# Designing a nanobody against esterase YdiI

The target is esterase YdiI from Jeotgalicoccus: MTNLIKLFGIEVVDLNTESATIRMEIDEKSHQPYGYVHGGMNAVLVETAASIGANHNLEGRVAMGLEVNVNHLRAKKTGTLIAKATKVHLGRSTAVYSVDIFDEQNKHIAAGRCTMQIIEMK

The starting nanobody is: QVQLQESGGGLVQPGGSLRLSCAASGDTDNILIVGWYRQAPGHQRELVAVKLSRRVEKYTESVKGRFTISRDNARKMVYLQMNSLKPEDTAVYYCNAKSLILLGGSFPLLSYWGQGTQVTVSS

The site has two main parts. The nanobody's CDR2 loop lies against a target strand running from Glu11 to Leu15, near Arg23. CDR3 covers a helical face that includes Ile5, Thr48, Ile52 and His56, and reaches Glu59, Met64 and Met121 beyond it. Residues are numbered sequentially along each chain, without an antibody numbering scheme.

All structures and outcomes here are computed predictions, plausible but untested by experiment. Each design changes the running best and is compared with it, and every replacement is in the nanobody.

## CDR2 and the target strand

The first design changes Val56 to Thr, Lys58 to Asn and Leu110 to Ile. Val56 rests on the target's Val13, Lys58 grazes Val13 and Asp14, and Leu110, in CDR3, meets the target's Met121. The combination is predicted to be damaging. No reliable binding arrangement emerges, and the blame cannot be assigned to one replacement.

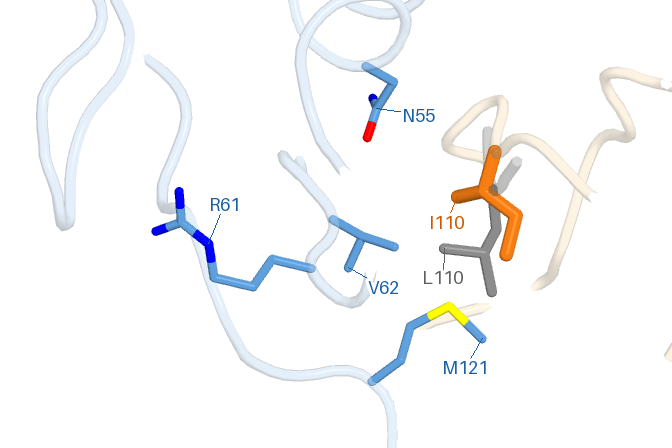
Leu110 to Ile near the target's Asn55, Arg61, Val62 and Met121, with the old side chain gray, the new one orange and target residues blue. The close-ups each come from a single predicted structure, whose polar contacts are dashed; the discussion ignores those that don't recur across predictions.

Next, Val56 alone goes to Tyr, changing the side chain that lies on the target's Val13. This is predicted to be advantageous, and the design becomes the running best. Tyr56 keeps that contact and reaches the target's Arg23, which it touches and hydrogen-bonds. Nearby, Ser53 gains a hydrogen bond to the backbone of target Val12, and Lys58 a salt bridge to target Asp14, though a little packing is lost elsewhere. A ring with a polar tip probably suits a spot where nonpolar and charged residues adjoin.

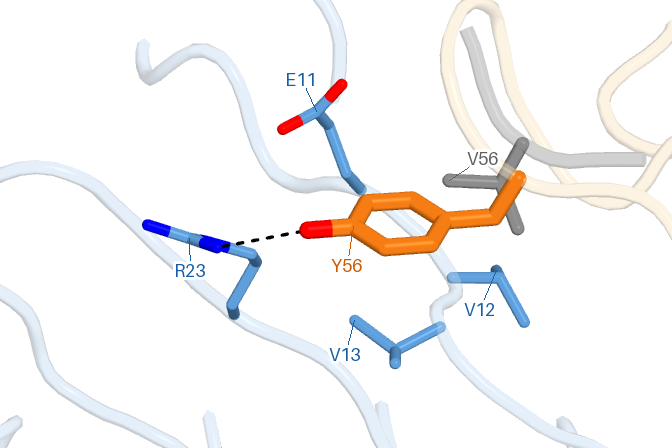
Val56 to Tyr, with the target's Glu11, Val12, Val13 and Arg23.

Leu52 sits against the target's Val12, Asp14 and Leu15. Changing Leu52 to Ile is predicted to be very damaging, and the complex can no longer be modelled with confidence. The two side chains are equally large and similarly nonpolar, so shape is the likely issue: isoleucine branches closer to the backbone.

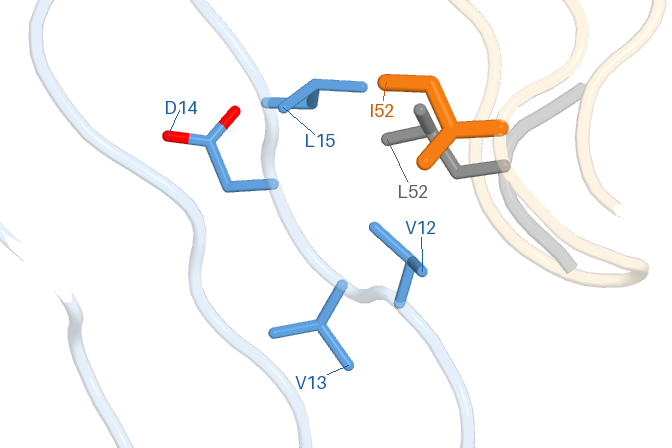
Leu52 to Ile, beside target residues Val12 to Leu15.

## CDR3 and the end of the helix

Lys98 leans on the target's His56, and the next design changes Lys98 to Arg. The replacement is predicted to be highly advantageous and is carried forward. Arg98 still touches His56, but also hydrogen-bonds to the target backbone at Asn55, His56 and Leu58 and forms a salt bridge with Glu59. Carbonyl oxygens are typically exposed where a helix ends, and arginine's broad guanidinium group can serve several at once, which probably explains the gain. Phe107 also settles against the target's Ser51 and Ile52, while CDR1 gives up some contacts.

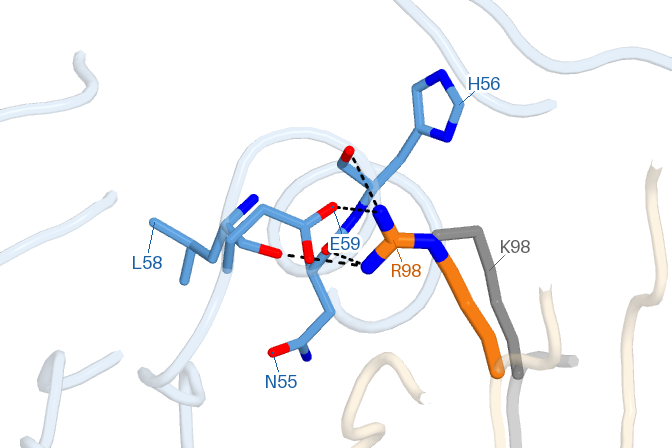
Lys98 to Arg, with the target's Asn55, His56, Leu58 and Glu59.

Gly105 has no lasting contact with the target. For Gly105 to Gln, the predicted effect is severely damaging. The glutamine finds no steady partner either, while Arg98 loses its bond to target Leu58 and Leu110 leaves target Gly60. Local contacts do not explain the result, although a change in loop shape might.

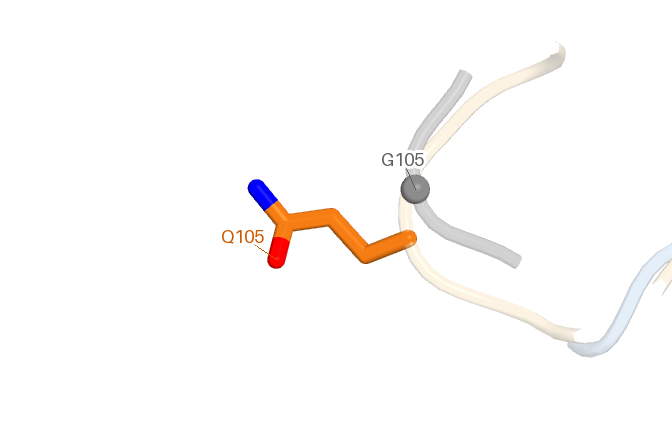
Gly105 to Gln, with no target residue close enough to be drawn.

## Polar contacts in both loops

Another design combines Ser53 to Thr, Tyr56 to Glu and Ser111 to Arg. Ser53 touches the target's Glu11 and bonds to the Val12 backbone, Tyr56 spans target Glu11 to Val13 and Arg23, and Ser111 hydrogen-bonds to target Glu59. Together they are predicted to be very damaging, leaving no trustworthy model of the complex. Trading the ring for an acid near Glu11 is a plausible cause, but none of the replacements is isolated.

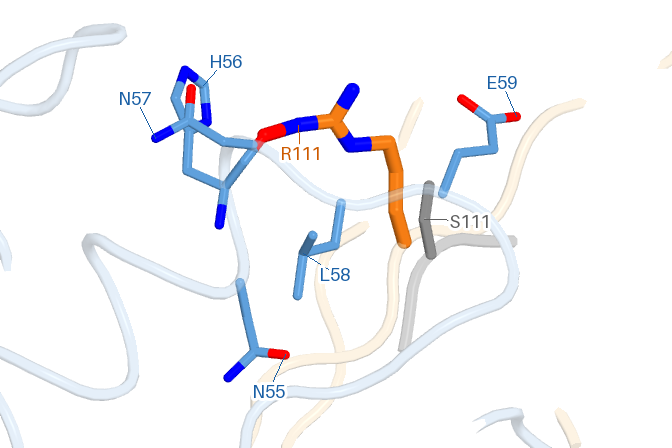
Ser111 to Arg, alongside target residues Asn55 to Glu59.

Thr28 to Pro, Gly105 to Gln and Ser106 to Gly come next. Neither Thr28, in CDR1, nor Gly105 holds the target, whereas Ser106 touches its Met64 and hydrogen-bonds to Glu47 and the Gly65 backbone. This set is predicted to be advantageous, and all of it enters the running best. The contacts do not show why. Pro28 makes no steady contact, Gln105 only brushes target Met64, Gly106 only skims Glu47 and Gly65, and Phe107 loses a backbone bond to target Ser51. Since Gln105 fared badly alone, its effect evidently depends on the surrounding sequence. Perhaps the glycine at 106 restores flexibility lost at 105.

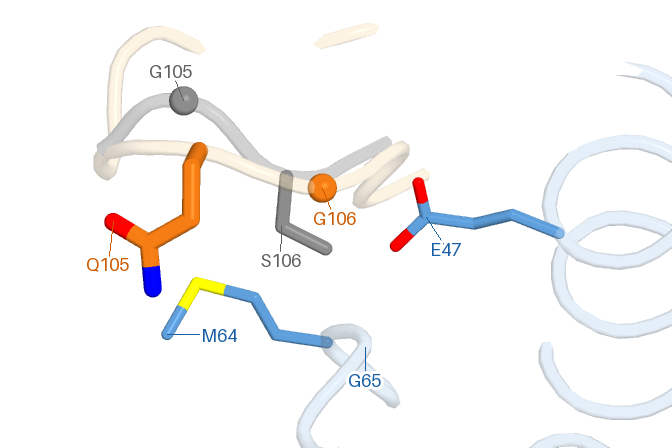
Ser106 to Gly and Gly105 to Gln, near the target's Glu47, Met64 and Gly65.

Arg55 forms a salt bridge with the target's Glu11 but lies close to the like charge of its Arg23. Arg55 to Asn is predicted to be tolerated, with essentially no change, so the running best stands. Asn55 touches Glu11 and hydrogen-bonds to it. Losing the salt bridge may be offset by this bond and by relief from repulsion.

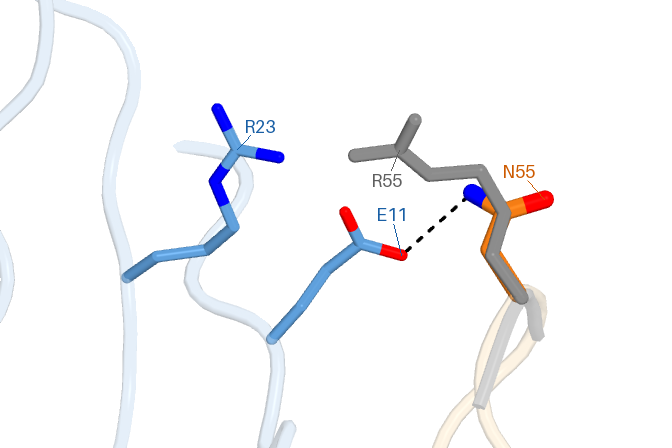
Arg55 to Asn, with the target's Glu11 and Arg23.

## CDR3 on the helical face

The following design changes Arg55 to Glu, Gly106 to His and Phe107 to Ser. Arg55 pairs with target Glu11, Gly106 lightly meets Glu47 and Gly65, and Phe107 nestles among the target's Ile5, Thr48, Ser51 and Ile52. The outcome is predicted to be strongly damaging. His106 does engage target Met64 and Gly65, but Glu55 puts a negative charge beside Glu11, and Ser107 has no steady hold on the target. Either the repulsion or the missing ring could be responsible.

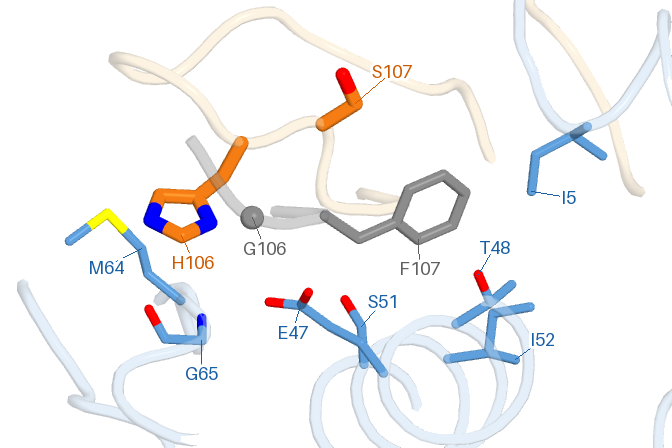
Phe107 to Ser and Gly106 to His, with the target's Ile5, Glu47, Thr48, Ser51, Ile52, Met64 and Gly65.

Phe107 to Tyr adds just a hydroxyl to the ring in that same patch. It is predicted to be damaging. Tyr107 retains the target's Ile5 and Ile52 but loses Thr48 and Ser51, suggesting that the hydroxyl keeps the ring from seating fully.

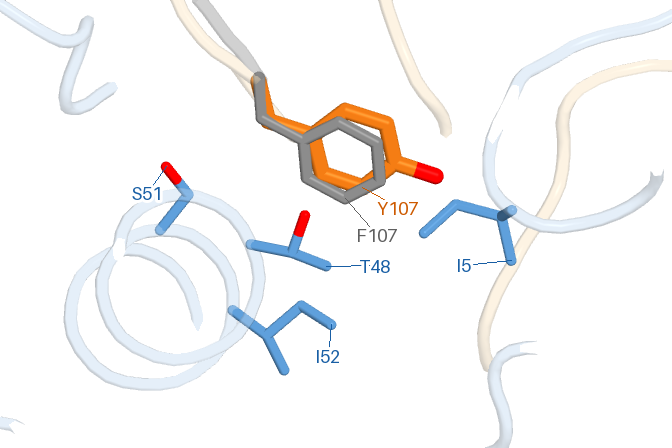
Phe107 to Tyr, among the target's Ile5, Thr48, Ser51 and Ile52.

Leu109 lies on the target's Ile52 and Asn55. When Leu109 goes to Trp, the change is predicted to be highly damaging. Trp109 keeps only Asn55, Leu32 in CDR1 shifts from target Ile52 to Ile5, and Arg98 loses its bonds to the target backbone at Asn55 and His56, despite gaining another to His56. The bulky ring probably displaces its neighbors.

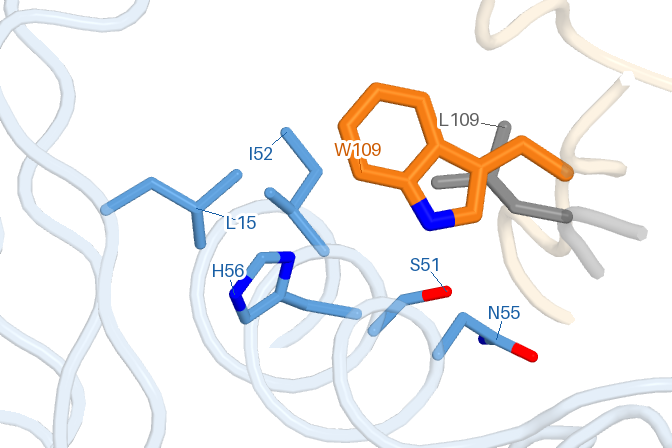
Leu109 to Trp, with the target's Leu15, Ser51, Ile52, Asn55 and His56.

## CDR3 across the helix and adjoining surface

Arg98 to Lys restores the original residue where arginine bonds to the target backbone at Asn55, His56 and Leu58 and pairs with Glu59. The reversal is predicted to be damaging. Lys98 merely rests on His56, and Ser111 also loses its bond to target Glu59. Both residues are positive, so arginine's advantage likely lies in its reach and hydrogen-bonding geometry.

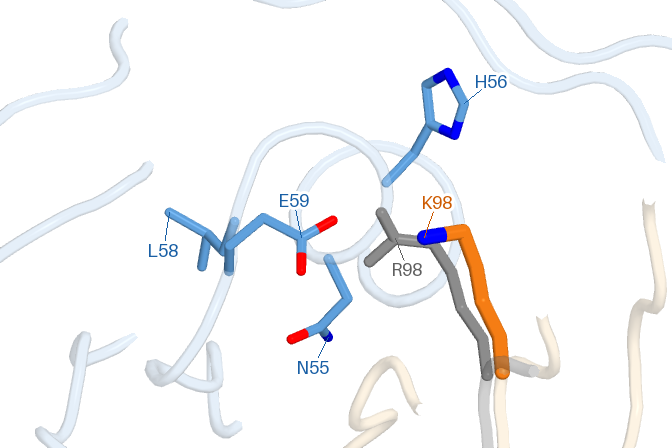
Arg98 to Lys, with the target's Asn55, His56, Leu58 and Glu59.

Ser53 to Thr, Phe107 to Tyr and Leu109 to Phe are then combined. The old residues touch, respectively, the target's Glu11 and Val12, the patch around Thr48, and Ile52 with Asn55. This design is predicted to be severely damaging, and its placement on the target is uncertain. Every replacement adds bulk and Tyr107 was already unfavorable alone, but their shares cannot be separated.

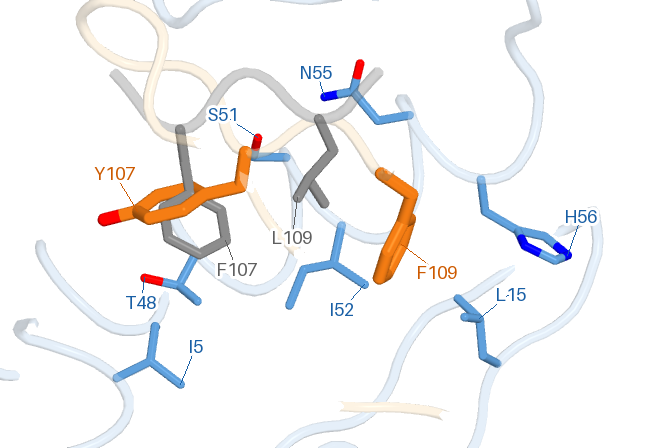
Phe107 to Tyr and Leu109 to Phe, with target residues including Ile5, Thr48, Ser51, Ile52 and Asn55.

Phe107 to Ile puts a smaller nonpolar side chain where the ring spans the target's Ile5, Thr48, Ser51 and Ile52. The prediction is that this is very damaging. Ile107 keeps Thr48 and Ser51 and gains backbone hydrogen bonds to Ser51 and Asn55, while Gln105 bonds to target Gly65. However, position 107 no longer reaches either target isoleucine, and Pro108 leaves target Val62. Extra hydrogen bonds apparently cannot replace a ring that fills the whole patch.

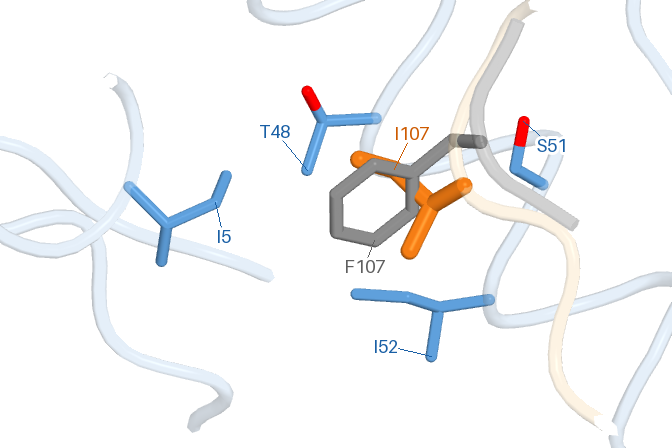
Phe107 to Ile, among the target's Ile5, Thr48, Ser51 and Ile52.

Leu110 covers the target's Gly60, Val62 and Met121. Leu110 to Arg is predicted to be strongly damaging. Arg110 holds only Met121, Pro108 loses target Val62, and Arg98 loses its bond to target Leu58. A long, charged side chain is probably a poor match for this nonpolar surface.

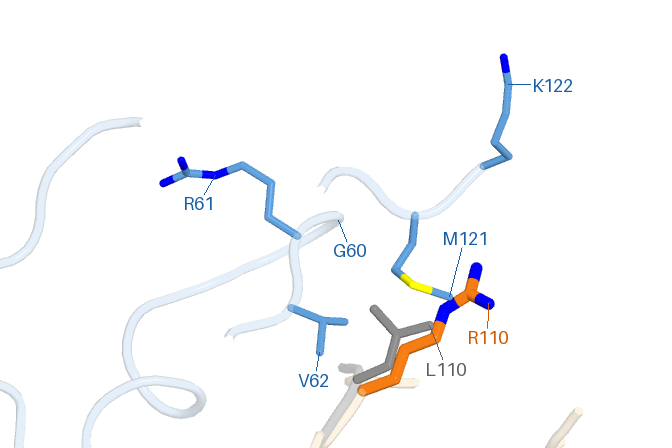
Leu110 to Arg, with the target's Gly60, Arg61, Val62, Met121 and Lys122.

## What the target wants

The best design overall carries Thr28 to Pro, Val56 to Tyr, Lys98 to Arg, Gly105 to Gln and Ser106 to Gly. Its interface is modelled with confidence, and it is predicted to be a large improvement on the start.

Its sequence is: QVQLQESGGGLVQPGGSLRLSCAASGDPDNILIVGWYRQAPGHQRELVAVKLSRRYEKYTESVKGRFTISRDNARKMVYLQMNSLKPEDTAVYYCNARSLILLGQGFPLLSYWGQGTQVTVSS

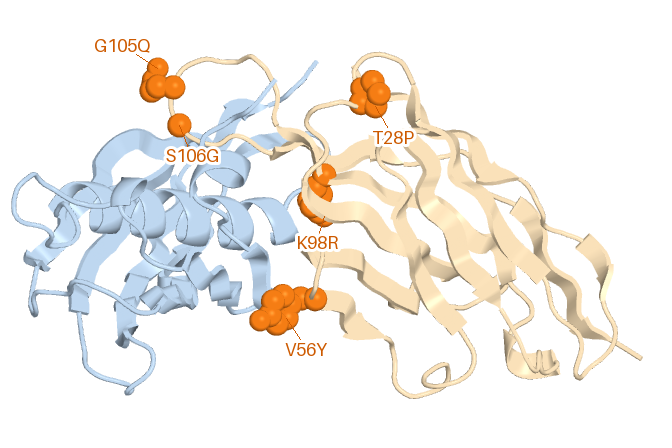
The final complex, with the target pale blue, the nanobody pale orange and side chains that differ from the start as orange spheres.

Along the target strand, the predictions favor leucine at nanobody position 52 and tyrosine at 56, bridging the target's Val13 and Arg23. Position 55 accepts arginine or asparagine as a partner for target Glu11. At the end of the helix, they favor arginine at 98 to engage the target backbone and Glu59. They also favor closely fitted nonpolar side chains in CDR3: phenylalanine at 107 between target Ile5 and Ile52, leucine at 109 on Ile52 and Asn55, and leucine at 110 over Val62 and Met121.

The predictions argue against isoleucine at 52, lysine at 98, tyrosine or isoleucine at 107, tryptophan at 109 and arginine at 110. Gln105 is favored only in the company of Pro28 and Gly106, so these replacements are best kept together.